Side-chain edits in a minibinder for a pyridoxamine 5'-phosphate oxidase domain protein

Our starting design was a helical minibinder of 70 residues, which sat with its second and third helices against the target, a pyridoxamine 5'-phosphate oxidase N-terminal domain-containing protein. All the structures and binding effects here were model predictions, and experiments might show something different.

The target sequence: MSDIDAIRRATYISLTTYRKDGTPVATPVWQVPRADGAVLVVTPADSWKVKRIRNNDSVTVAVCTVRGRTAPDAAVLPGTARLLDEAGTADAQKLLGKKYVTSRIGNGFLKILRVRKKPNIGIEITL

The starting binder: MSEVERFERLYNRKVREYRRNKSEENRERIANEVLDALEELARRSGSAYIRIIYQVRSKELIDILYEEED

Modelled complex:
Amino acid sequence: MSDIDAIRRATYISLTTYRKDGTPVATPVWQVPRADGAVLVVTPADSWKVKRIRNNDSVTVAVCTVRGRTAPDAAVLPGTARLLDEAGTADAQKLLGKKYVTSRIGNGFLKILRVRKKPNIGIEITL
Amino acid sequence: MSEVERFERLYNRKVREYRRNKSEENRERIANEVLDALEELARRSGSAYIRIIYQVRSKELIDILYEEED
């Protein structure tokens, strides 16, 4: 199994983005694979990872746990991140629903759970 | 009080605690406490409702904890 296949099969990946001074910042994120080979992430639009990607679109990814822990021998792959527009974000959210049940139940169920909906943005990662 | 209500109260308390003190130590402690409780809730019930709570709250928690401050 290739390192890219491992990323595309993972529930969580550690996404490293970079500050203006080059400092790496790693955060765990859900990934969803797209048929063309891209890896998609949906995250709050006001997050620091989005701001960092706007400044520097170079990223790395590695398979991780929900807590962000990577195995010592986990492959770290370089990639390029692109922030998606509204249509691309909507497509990413649809794919998220196919992988996870939350999107299929919709915003009505999220109100029952009292989840505050924040504007989201899709990130397309090309490995 | 139901298991879900007990979890929701714990979740809200821990998120508030993190927002008052955003240290690395608190991030790790709070992540473990909340995720342990979520895993236990999901282990005790296989219902679709509990799986949704798990998915929603784990994603939300990670987004909160890993939005860094400079």

On the binder's helix 2, N32, L35 and D36 gathered around target R67. Helix 3 began against the target's hydrophobic I105, F109 and L113, ran past its W30 and P28, and ended beside its D46 and S47. In the binder's tail, D70 formed a salt bridge with target R19. Each variant was made from, and compared with, the best binder so far, which I'll call the parent sequence.

Variant 1. With I52→L, the predicted hold on the target was neither tighter nor looser. Early in helix 3, isoleucine had rested against target I105 and F109, whereas leucine met target V101, I105 and I112. Binder D70 also gained contact with target W48. One hydrophobic arrangement seemed as good as the other, and I52 stayed.

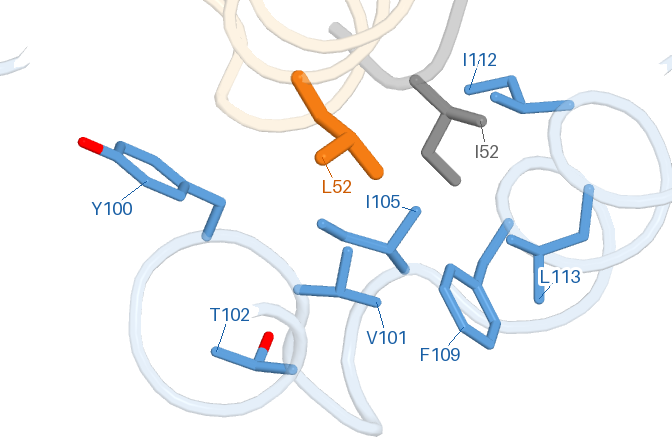
I52→L is shown with the old side chain gray, the new one orange, and target residues including I105, F109 and I112 blue. Only one of the repeated predictions is pictured each time, with dashes for its possible hydrogen bonds; the text follows the consensus of the predictions, so the two can differ.

Variant 2. Y66→K was predicted to be unfavorable for binding. Late in helix 3, the tyrosine had lain against target T27 and P28, and with lysine the binder could not be placed reliably. A flexible, charged chain was probably a poor substitute for the ring, so Y66 remained.

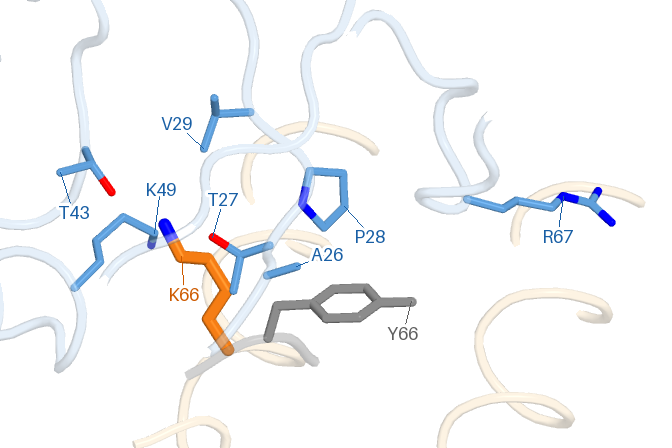
Y66→K is overlaid on the earlier design's pose, near target T27, P28 and K49.

Variant 3. The binder with A31→K was a far stronger predicted hit than the parent sequence. This helix 2 alanine had made no lasting contact, but lysine reached target R67, packed against it and hydrogen-bonded to its backbone. Binder D70 also picked up target W48. The added reach plausibly explained the gain, and K31 was carried forward.

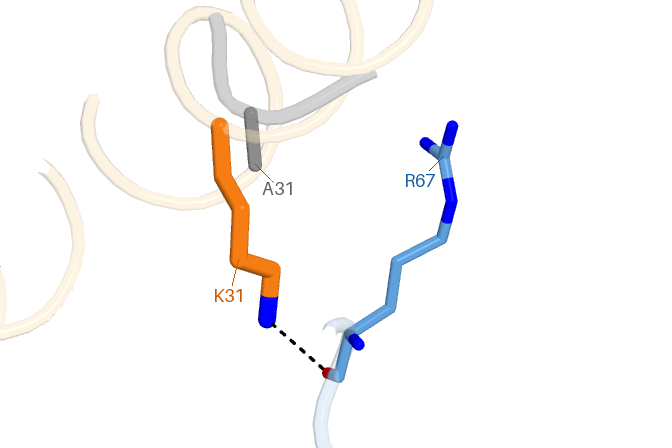
A31→K is shown beside target R67.

Variant 4. With K59→R included, the binder was expected to underperform the parent sequence. Midway along helix 3, both side chains leaned on target W30, and arginine made a hydrogen bond to the backbone of target V42 that lysine lacked in this parent. The contacts did not explain the loss, and K59 stayed.

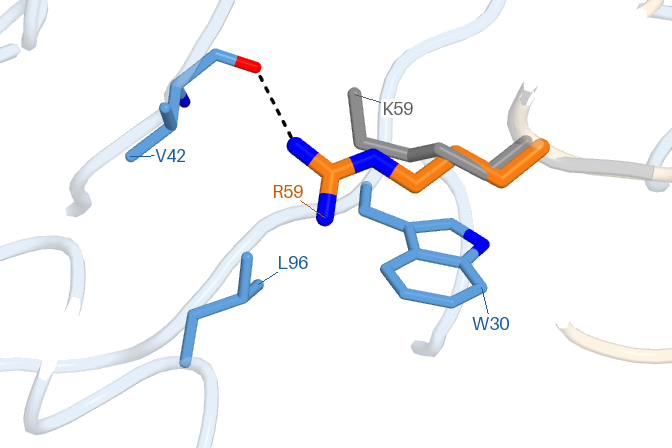
K59→R is shown with target W30, V42 and L96.

Variant 5. I62→L tightened the modelled hold. This helix 3 side chain moved from target P28 to target Y12. Since the two residues differ in branching rather than size, leucine's shape may simply have fitted better against the aromatic ring. L62 joined K31 in the parent sequence.

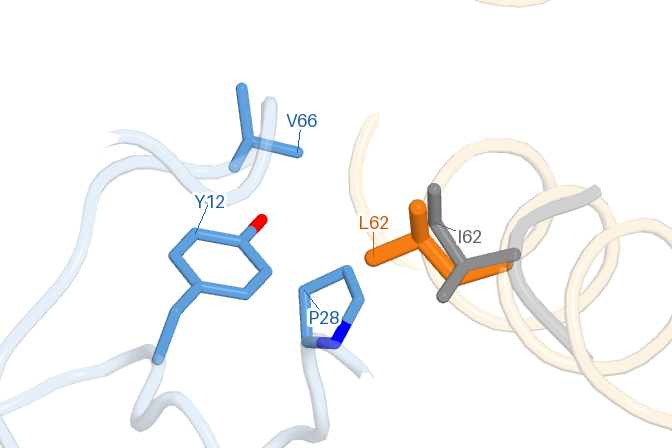
I62→L is shown among target Y12, P28 and V66.

Variant 6. L35→E was computed to be strongly unfavorable for binding. The helix 2 leucine had nestled against target V66 and R67, and glutamate left no dependable bound arrangement. You might expect an acid to suit a nearby arginine, but this spot apparently needed nonpolar packing. The edit was dropped.

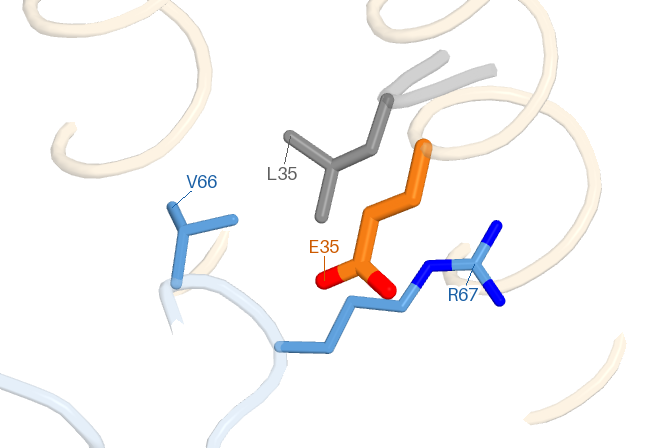
L35→E is shown next to target V66 and R67.

Variant 7. The binder with I52→Y was predicted to be a comparable hit to the parent sequence. Where isoleucine had touched target I105 and F109, tyrosine covered target G106, F109, L110 and L113 and hydrogen-bonded to the L110 backbone. Binder E67 gained a salt bridge to target R116, while binder D70 lost those to target R19 and R52. Gains and losses may have cancelled, and I52 remained.

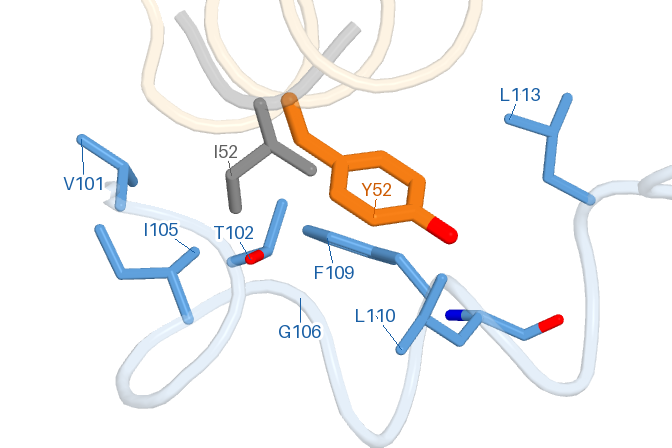
I52→Y is shown with target I105, G106, F109, L110 and L113.

Variant 8. With A48→D, the binder was expected to track the parent sequence closely. Neither alanine nor aspartate at this helix 3 position kept up any contact with the target, so the new charge presumably had little to act on. It was not kept.

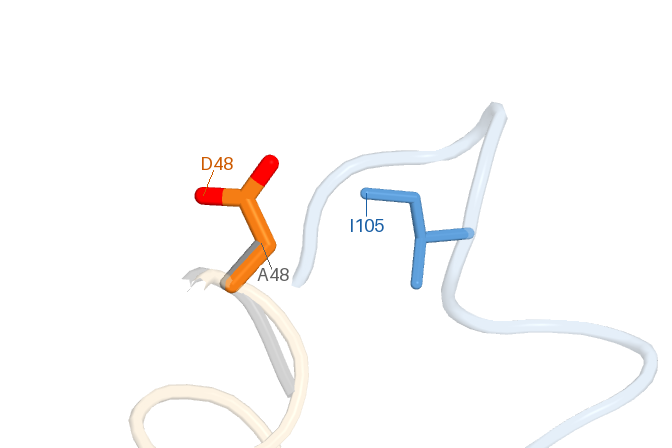
A48→D is shown with target I105.

Variant 9. A48→R left the computed hold essentially unchanged. Arginine reached farther than alanine but only grazed target V101, a nonpolar residue offering no partner for its charge. The position seemed to lie at the edge of the interface, and alanine stayed.

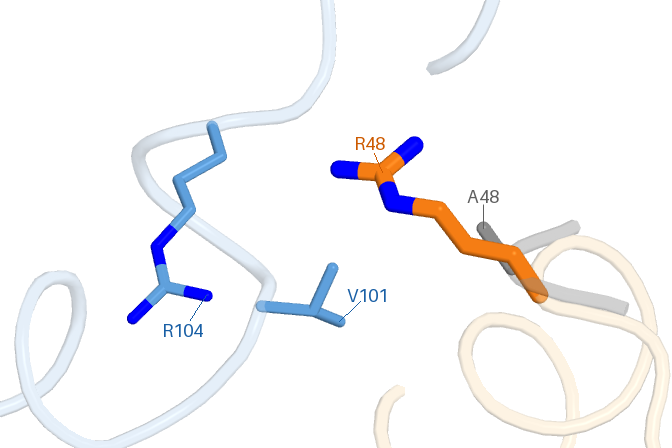
A48→R is shown with target V101 and R104.

Variant 10. Together, I52→L and D70→N were neutral for predicted binding. Leucine kept target I105 and F109 and added target Y100 and I112. In the tail, asparagine gave up the salt bridges to target R19 and R52, but retained the backbone hydrogen bond to R19 and the contact with target W48. Binder Y49 shifted from target F109 to I112, binder V56 met target Y100, and binder S58 hydrogen-bonded to target Y12. The new contacts perhaps offset the lost charge pairs, and neither edit was kept.

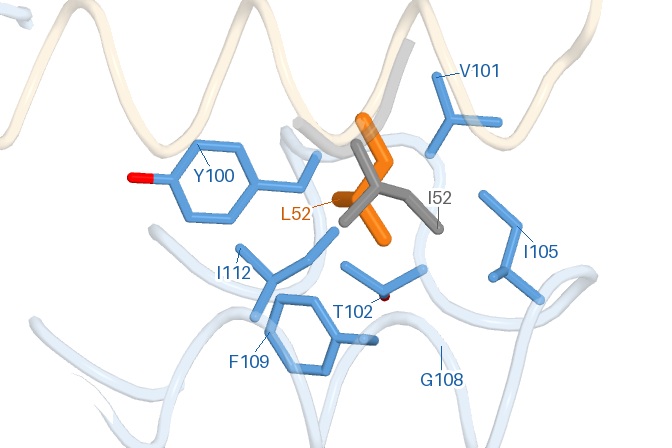
I52→L is shown among target Y100, I105, F109 and I112.

Variant 11. The binder with N32→E and L35→E was a far weaker predicted hit. On helix 2, N32 had hydrogen-bonded to target R67 and L35 had packed against target V66 and R67, but the variant found no convincing placement. L35→E had been very costly alone, so we could not tell what N32→E contributed. Both were discarded.

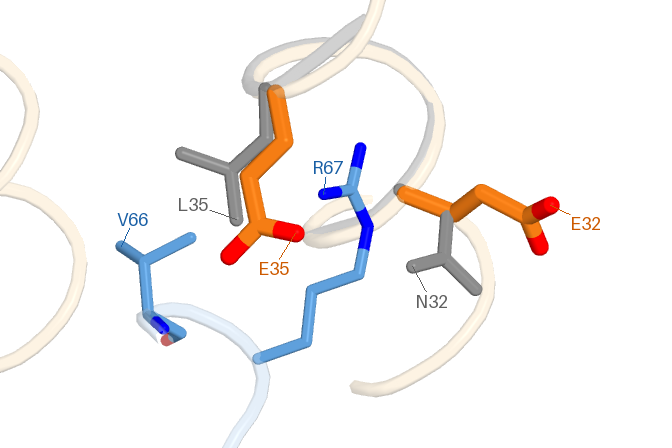
N32→E and L35→E are overlaid on the earlier design's pose, beside target V66 and R67.

Variant 12. With Y49→N and D63→N, both on helix 3, the binder was expected to fall far below the parent sequence. Y49 had rested on target F109, whereas N49 merely brushed target N107. N63 kept the aspartate's contact with target P44. Binder L62 gained target P28, but binder D70 lost its salt bridges to target R19 and R52 and its packing with target W48. Losing the aromatic ring was a plausible cause, although neither edit was tested alone. Neither went forward.

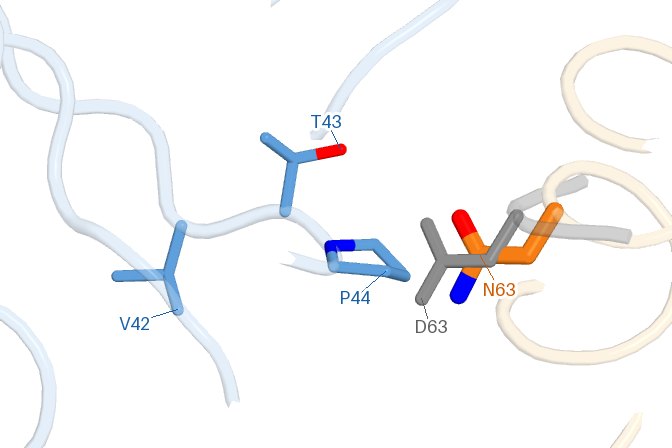
D63→N is shown with target V42, T43 and P44.

Variant 13. K59→L with E68→Y loosened the predicted hold. Leucine still touched target W30 but could not make lysine's hydrogen bond to the backbone of target V42. In the tail, position 68 only skimmed target W48 before and after. That pointed toward position 59 without proving it, and both edits were dropped.

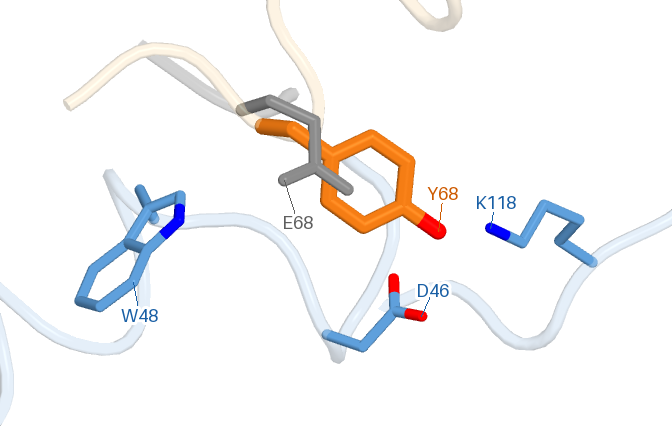
E68→Y is shown with target D46, W48 and K118.

Variant 14. E67→S was favorable for modelled binding. At the end of helix 3, glutamate had formed a salt bridge with target K118 but also sat close to the negative target D46. Serine kept the packing against target S47 and the backbone-to-backbone hydrogen bond with target W48, and it hydrogen-bonded to target K49. Binder Y66 gained a backbone hydrogen bond to that lysine too. Less repulsion and the new bonds probably outweighed the lost bridge, and S67 was carried forward.

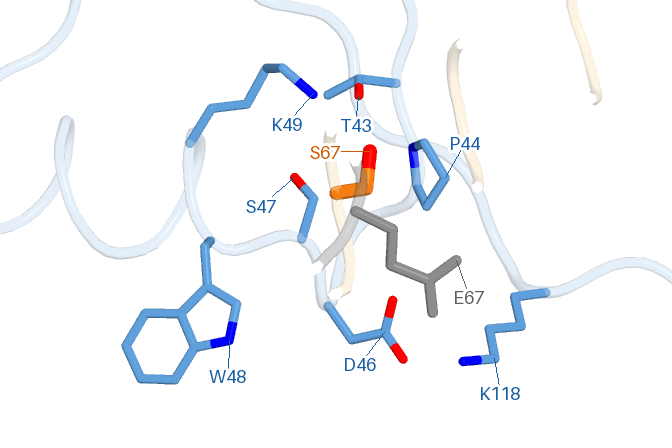
E67→S is shown among target D46, S47, W48, K49 and K118.

Variant 15. The binder with E69→D came out as a comparable predicted hit. Both acids in this tail position made only glancing contact with target W48 and R52, so shortening the chain seemed to matter little. E69 stayed.

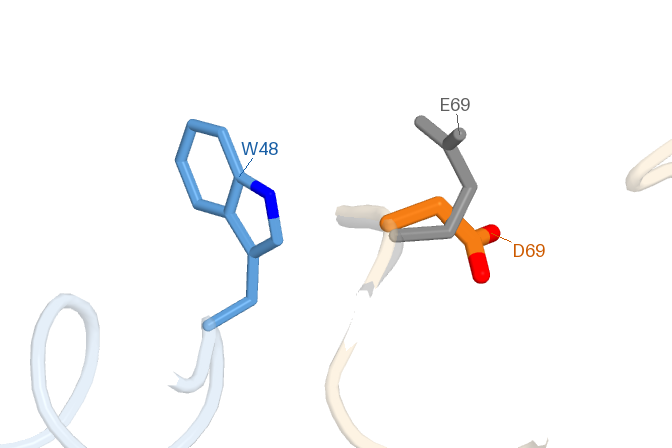
E69→D is shown near target W48.

Variant 16. With K31→L and S67→G, the binder was expected to outbind the parent sequence. Leucine still packed against target R67, without lysine's hydrogen bond. Glycine lost serine's contacts with target S47 and K49 and kept only the backbone bond to target W48. These losses did not account for the improvement, and neither edit could be credited separately. Both entered the parent sequence.

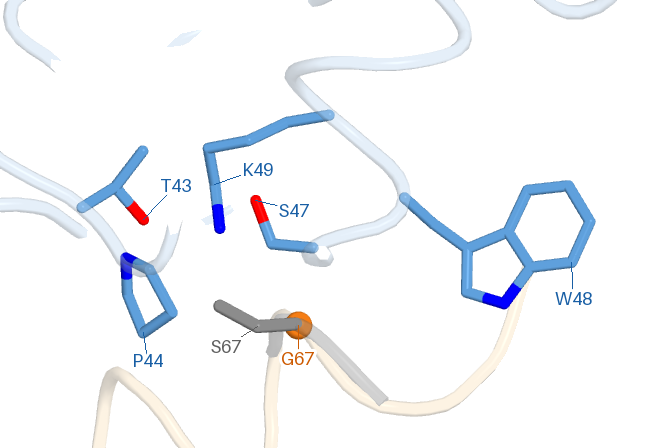
S67→G is shown with target S47, W48 and K49.

Variant 17. K59→I made the computed hold much looser. Isoleucine stayed against target W30, but the hydrogen bond to target V42 disappeared. Binder D70 also lost its contacts with target R19, while binder E69 gained target W48. A hydrogen-bond donor seemed valuable here, though the earlier arginine result suggested that size and shape mattered too. Lysine was retained.

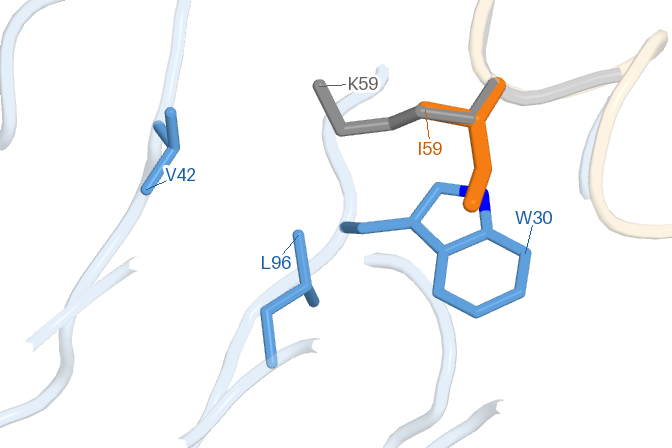
K59→I is shown with target W30, V42 and L96.

Variant 18. Y66→W was strongly unfavorable for predicted binding. Tryptophan still covered target T27 and P28, but the backbone hydrogen bond to target K49 was gone. Binder D70 lost its backbone bond and packing with target R19, although binder E69 gained a salt bridge to target R52. The bulkier ring may have displaced the helix end and tail, and tyrosine stayed.

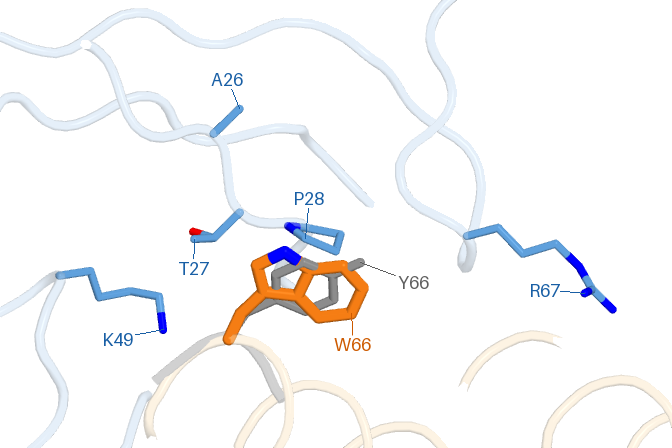
Y66→W is shown with target T27, P28 and K49.

Variant 19. The binder with N32→Q was modelled as a comparable hit to the parent sequence. Either amide hydrogen-bonded from helix 2 to target R67, so the extra methylene was apparently tolerated without benefit. N32 remained.

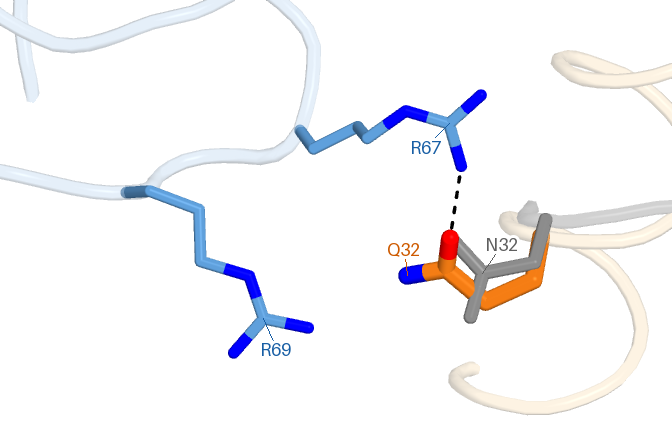
N32→Q is shown with target R67 and R69.

The best design overall was variant 16, which differed from the start by A31→L, I62→L and E67→G. It was predicted to bind far better than the starting design, with a confidently modelled interface.

Its sequence: MSEVERFERLYNRKVREYRRNKSEENRERILNEVLDALEELARRSGSAYIRIIYQVRSKELLDILYGEED

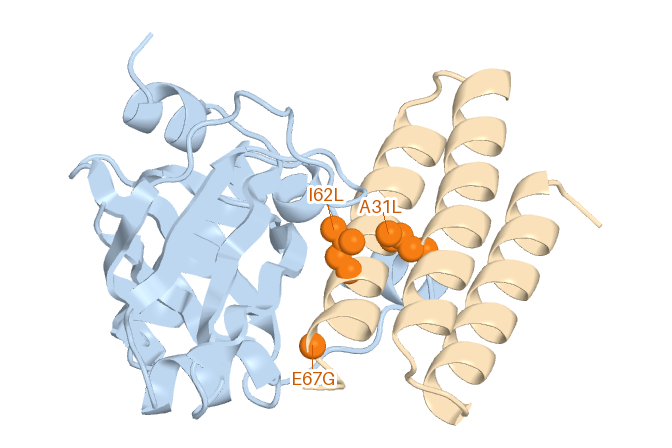
The whole final complex is shown with the target pale blue, the binder pale orange, and side chains that differ from the start as orange spheres.

So what did this target want from a binder? On helix 2, the predictions favored surrounding target R67, with a side chain long enough to reach it at 31, leucine at 35 and an amide at 32. Binder D36 and E39 supplied salt bridges there, though neither was varied. On helix 3, they favored lysine at 59 for target W30 and the V42 backbone, leucine at 62 against target Y12, tyrosine at 66 over target T27 and P28, and a small, uncharged residue at 67. The target's hydrophobic patch around F109 accepted isoleucine, leucine or tyrosine at binder position 52, and probably benefited from binder Y49. The edits at binder positions 48 and 69 made little difference.

The predictions argued against glutamate at 35 or 67, against arginine or an aliphatic residue at 59, and against lysine or tryptophan at 66. They rewarded a suitable shape and charge at these few binder positions more reliably than they rewarded additional contacts.